# Fitting a helical minibinder to the IGFBP domain of CCN3

The starting design was an 80-residue minibinder that laid its second and third helices against the IGFBP N-terminal domain of CCN family member 3 (CCN3) from Xenopus laevis.

Target sequence: QKCPSQCDQCPEEPPSCAPSVLLILDGCGCCPVCARQEGESCSHLNPCQEDKGLYCEFNADPRMETGTCMAL

Starting design: GPSESLEEILEEAKEFIEEAEREGLEGKIEMAAAADKNIPQAVEALKGLSPEERKRFEKEIREYIAALDKIRFKILAALN

Modelled complex:
Amino acid sequence: QKCPSQCDQCPEEPPSCAPSVLLILDGCGCCPVCARQEGESCSHLNPCQEDKGLYCEFNADPRMETGTCMAL
Amino acid sequence: GPSESLEEILEEAKEFIEEAEREGLEGKIEMAAAADKNIPQAVEALKGLSPEERKRFEKEIREYIAALDKIRFKILAALN
Repeated sequence: QKCPSQCDQCPEEPPSCAPSVLLILDGCGCCPVCARQEGESCSHLNPCQEDKGLYCEFNADPRMETGTCMAL
Repeated sequence: GPSESLEEILEEAKEFIEEAEREGLEGKIEMAAAADKNIPQAVEALKGLSPEERKRFEKEIREYIAALDKIRFKILAALN
């Protein structure tokens, strides 16, 4: 899982997000993605919606690519 | 009280994060795993705080979450 040196591989159009779901940049700051919601899987490339008080929690295993969005 | 416990949890997490930044891959994995255990404990400790203290500590917790995310991403890049 790596960030590209240039942001040239994003989809031509941003995704359509459901109501109340924020369109944010992935963790590399490159491509727009819909913020993950509570209970959904998350990662560096698919972050949780922080303004809903969410964070991505991992199971103390830094080798896992995904965690779960949990409330602060 | 709960703010003192939270400060101890976060101070420990800070130490693990700082050590992880200095370590090679195996050390980063070990220290990042240790710090990652402290984050849910800190989040639970927030429940005992006043709104003003909670706001301050939430900001600090997010700073550590962001730092840990960067370390985790470096680990994953090295593994792949």

On binder helix 2, I29, A32 and A33 gathered around target P62, D36 hydrogen-bonded to the backbone of target A60, and I39 and V43 rested on target Y55. On helix 3, R62 formed a salt bridge with target E50, D69 hydrogen-bonded to target H44, and R72 lay against target F58 and P62.

Every structure and every shift in binding described here came from computation, with nothing measured in the laboratory. In each round, a script mutated the best design so far, called the parent sequence.

## Helix 3 and the rim of the interface

Round 1 combined I29R, A33I and F73R, and predicted binding was far weaker. Binder I29 and A33 had touched target P62, while F73 had covered target H44 and Q1 to C3. The model could not place the mutant reliably, so its contacts could not show which mutation was responsible.

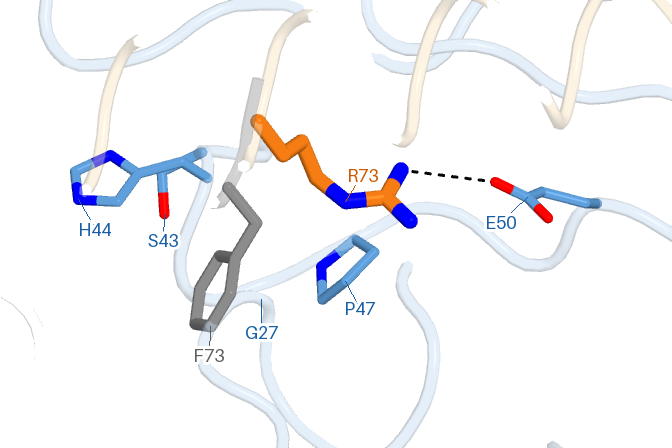
F73R near target S43, H44 and P47, with the parent overlaid on the new pose, the old side chain in gray, the new in orange and target residues in blue. The close-ups each come from a single predicted structure, whose polar contacts are dashed; some don't hold up in repeat predictions, and the text doesn't count them.

In round 2, R62M came out behind in the prediction. Besides its salt bridge, the binder's arginine had hydrogen-bonded to the backbone of target E50 and L54. Methionine reached target E50, Y55 and L72 but made none of these polar interactions, which suggested that filling the space was not enough.

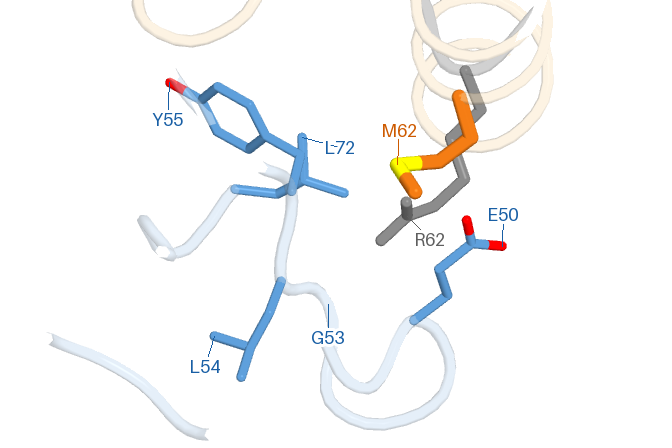
R62M among target E50, L54, Y55 and L72.

Round 3 tried R72M, and the modelled interface deteriorated. Methionine met target F58 and P62 just as arginine had, so the local contacts did not explain the result. Elsewhere, binder L76 gained a backbone hydrogen bond with target Q1, while binder P40 and R54 lost their contacts with target E57 and L72, respectively.

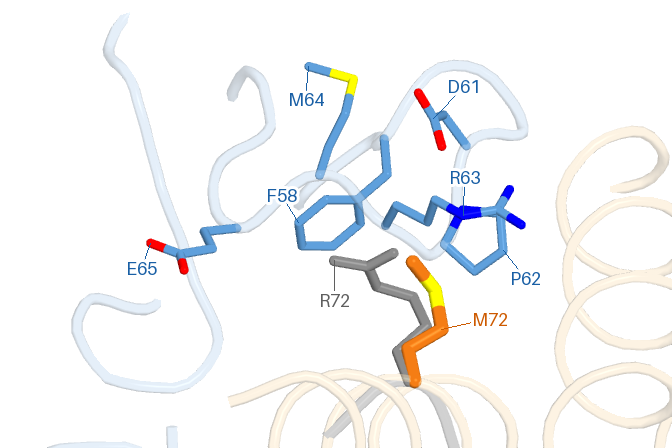
R72M beside target F58 and the loop from D61 to E65.

F73W, A77L and L79Y, introduced together in round 4, made the design less likely to bind, by the model. Tryptophan traded contact with target C3 for L45 and hydrogen-bonded to the backbone of target K2. Leucine only grazed K2, and tyrosine stayed against target R63. Binder D36 also ended up near the like-charged target E57. The bulkier side chains may have shifted the binder, though no single one could be blamed.

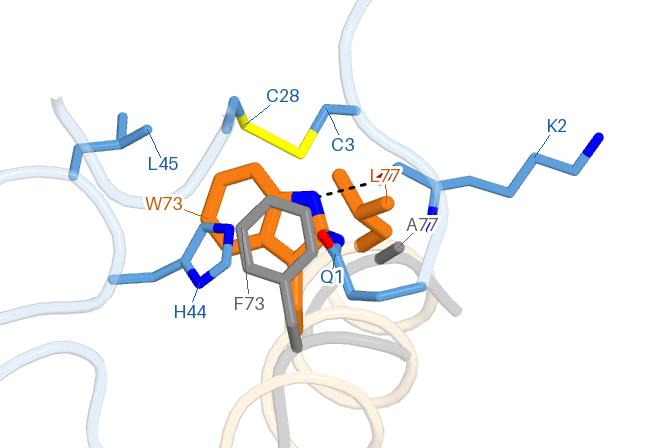
F73W and A77L near target Q1, K2, C3, H44 and L45.

Round 5 brought S3G, K47R and F73R, which came out slightly ahead in the prediction. Binder positions 3 and 47 had no lasting contact with the target before or after. R73 kept phenylalanine's contact with target H44 but released Q1 to C3, and binder R54 lost its hydrogen bond to target L72. These losses did not explain the gain, but F73R was evidently tolerable in this company. All three mutations entered the parent sequence.

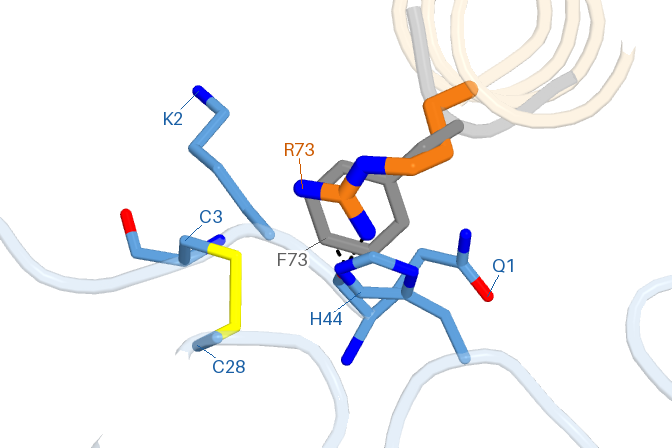
F73R beside target H44 and the segment from Q1 to C3.

## A binder loop and the surface around target H44 and F58

With G24K in round 6, predicted binding was stronger, and the mutation was carried forward. Neither residue at this binder loop position made steady contact with the target. Replacing a flexible glycine might have restrained the loop, or the added positive charge might have mattered at a distance, but the contacts offered no explanation.

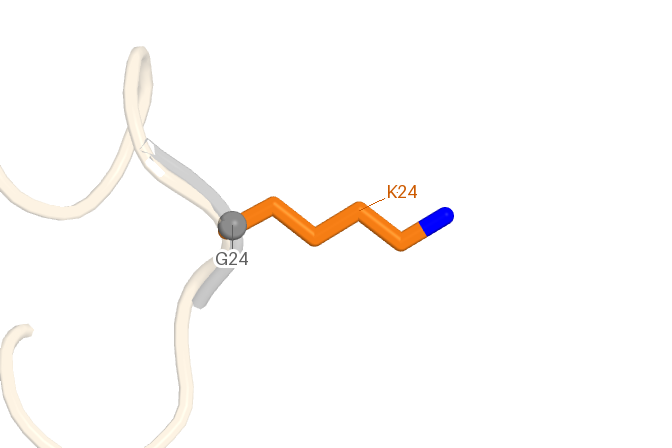
G24K in a binder loop, with no target residue near enough to draw.

Round 7's D69N fell behind the new parent sequence in the prediction. Aspartate had leaned on target H44 and hydrogen-bonded to it, whereas asparagine merely brushed target F58. Because the two side chains are nearly the same size, the charged carboxylate was probably the better partner for the histidine.

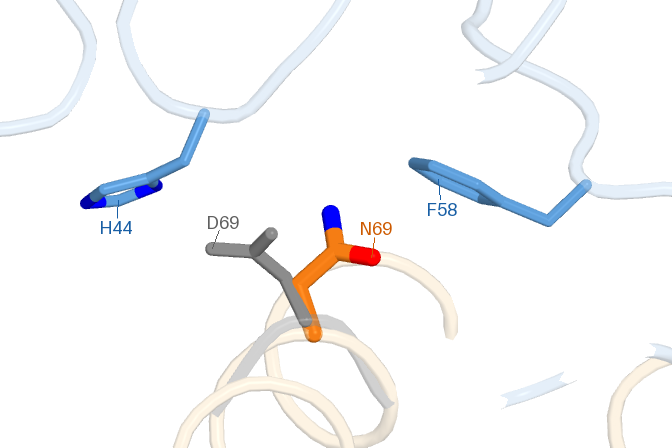
D69N with target H44 and F58.

R72Q, in round 8, left the design far less likely to bind, by the model. Arginine had lain along target F58 and P62, and the glutamine variant had no dependable placement. Since methionine had also fallen short here, arginine's reach, its charge or both appeared to matter.

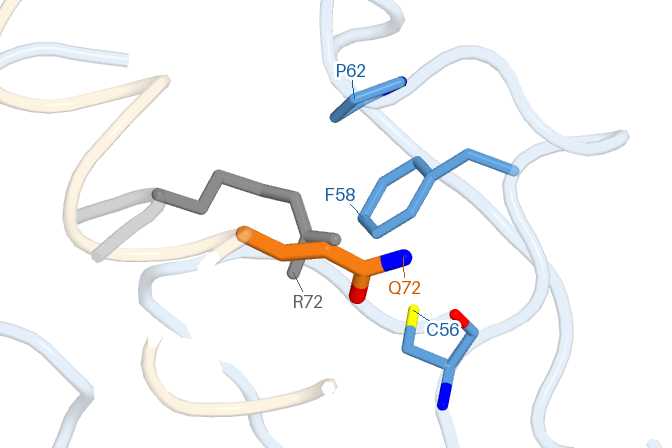
R72Q near target C56, F58 and P62, with the parent overlaid on the new pose.

## The target's strands and their flanking loops

Round 9 joined A33M, P40V and L76Y, and the modelled interface deteriorated sharply. Methionine and valine kept the existing contacts with target P62 and E57. Tyrosine gave up leucine's contacts with target R63 and M64, reached Q1 and hydrogen-bonded to E65. Binder I39 and D69 no longer rested on target Y55 and H44, which hinted at a broader disturbance that the new hydrogen bond could not offset.

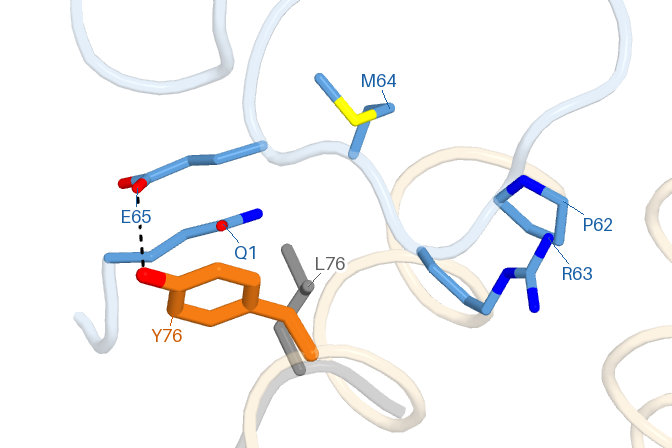
L76Y with target Q1 and the loop from P62 to E65.

Round 10 tested R62F alone, and predicted binding was weaker. The ring lay against target E50, G53, L54 and L72, but the salt bridge to E50 and the hydrogen bond to the L54 backbone were gone. As with methionine, nonpolar contact seemed a poor substitute at a site offering a carboxylate and backbone oxygens.

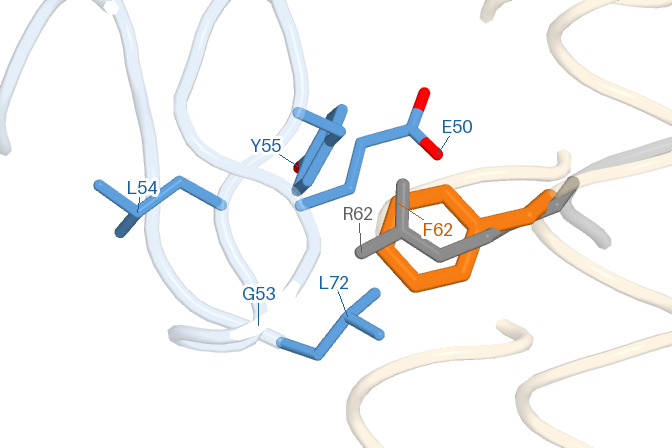
R62F among target E50, G53, L54 and L72.

In round 11, A33V, P40R and R62F together came out far behind in the prediction. Phenylalanine behaved as before, valine stayed on target P62, and binder R40 only skimmed target E57, N59 and A60, where proline had sat against E57. The drop exceeded that for R62F alone, implying a further cost from one or both helix 2 mutations.

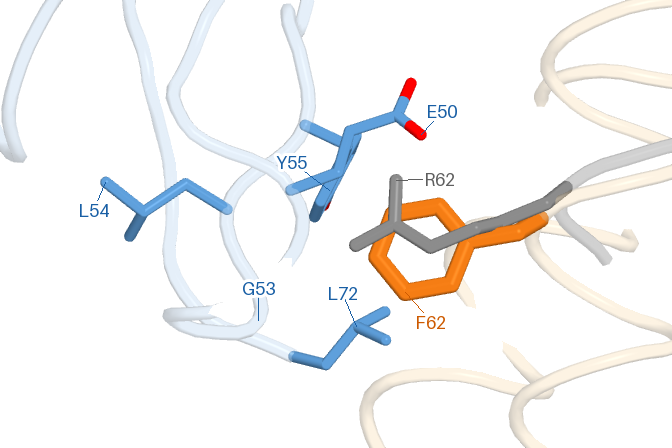
R62F in the triple mutant, with target E50, G53, L54, Y55 and L72.

## Helix 2 and the loop around target P62

A32T left predicted binding about the same in round 12 and was not kept. Threonine touched target P62 as alanine had. Binder P40, D69 and R72 lost close packing with target E57, H44 and P62, respectively, a reminder that losing a contact need not change the prediction.

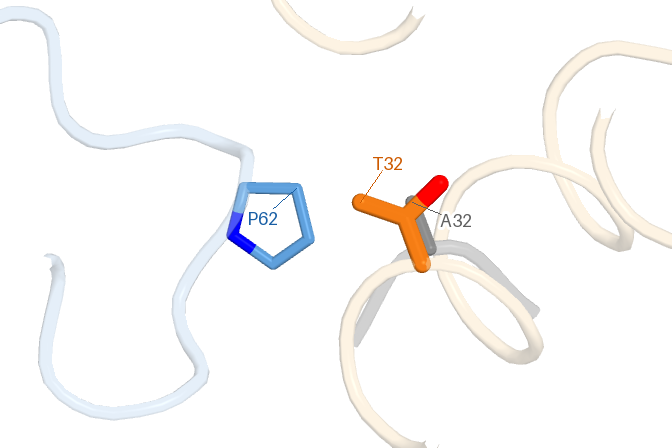
A32T next to target P62.

Round 13 introduced I29Q, and predicted binding became much weaker. Isoleucine had rested on target R63 in the parent sequence, but the model found no trustworthy arrangement for the mutant. A branched hydrophobic side chain probably helped seat this end of helix 2. That reading also fitted round 1, where arginine had taken this position alongside other mutations.

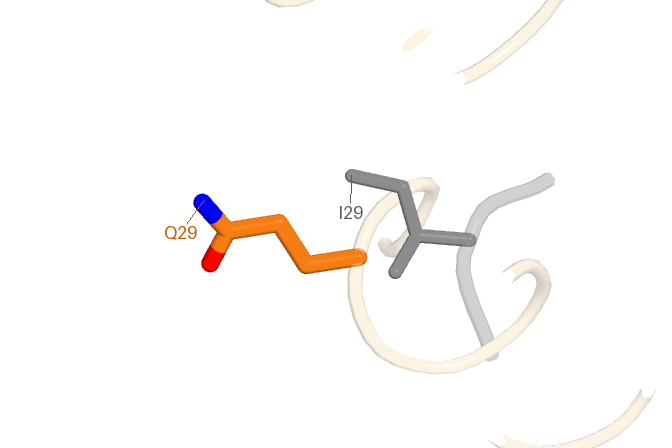
I29Q with the parent overlaid on the new pose and no target residue near enough to draw.

With D36Q in round 14, the modelled interface improved slightly, and the mutation joined the parent sequence. Glutamine preserved aspartate's contact and backbone hydrogen bond with target A60 while also reaching target P62. Losing the negative charge may have helped too, since binder D36 had approached target E57 in several earlier variants.

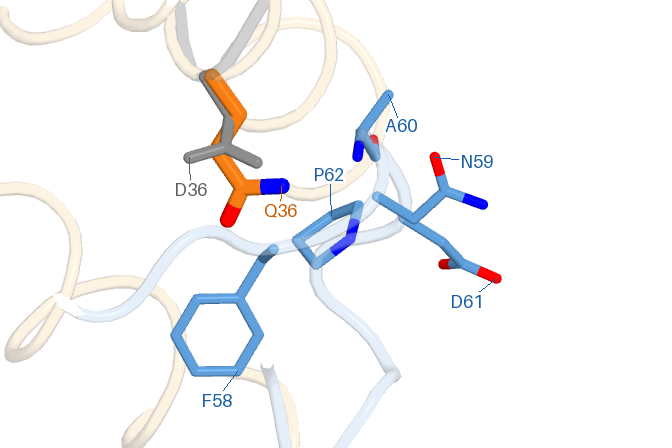
D36Q beside the target segment from F58 to P62.

Round 15 combined R22K, A33S and P40H, which finished about level in the prediction and were not adopted. Binder position 22 stayed out of steady contact. Serine exchanged alanine's contact with target P62 for a hydrogen bond to the A60 backbone, and histidine added one to target E57. Binder I29, Q36 and I39 meanwhile parted from target R63, P62 and Y55, so the polar gains may have been cancelled by lost packing.

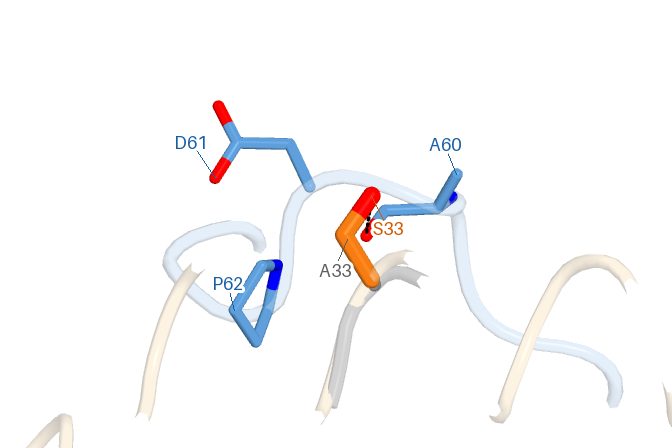
A33S near target A60, D61 and P62.

## The interface as a whole

The best design came from round 14 and carried S3G, G24K, D36Q, K47R and F73R. It came out far ahead of the starting design in the prediction, with a confidently modelled interface.

Final design: GPGESLEEILEEAKEFIEEAEREKLEGKIEMAAAAQKNIPQAVEALRGLSPEERKRFEKEIREYIAALDKIRRKILAALN

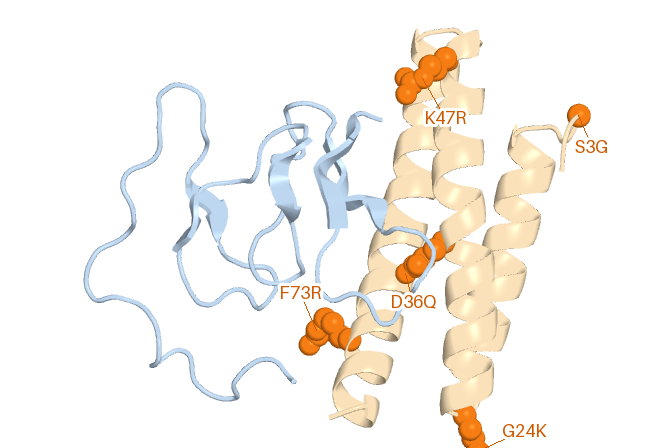
The final complex, with the target in pale blue, the binder in pale orange and side chains that differ from the start as orange spheres.

On binder helix 3, the predictions favored charged side chains: arginine at 62 for target E50 and the nearby backbone, aspartate at 69 for target H44, and arginine at 72 along target F58 and P62. Binder R73 also hydrogen-bonded to H44 in the final model, although it was never tested alone.

On helix 2, they favored hydrophobic isoleucine at 29 and a neutral hydrogen-bonding glutamine at 36, both facing the target's P62 loop, with small residues tolerated at 32 and 33. Binder I39, V43 and I65 supplied nonpolar cover for target Y55 but were never varied. Away from the interface, lysine was preferred to glycine at 24.

The changes to avoid, by the model, were trading R62 for a hydrophobic residue, neutralizing D69 or R72, and making position 29 polar. Combinations that added bulk at position 33 or near the end of helix 3 were also disfavored, though their individual mutations were not separated.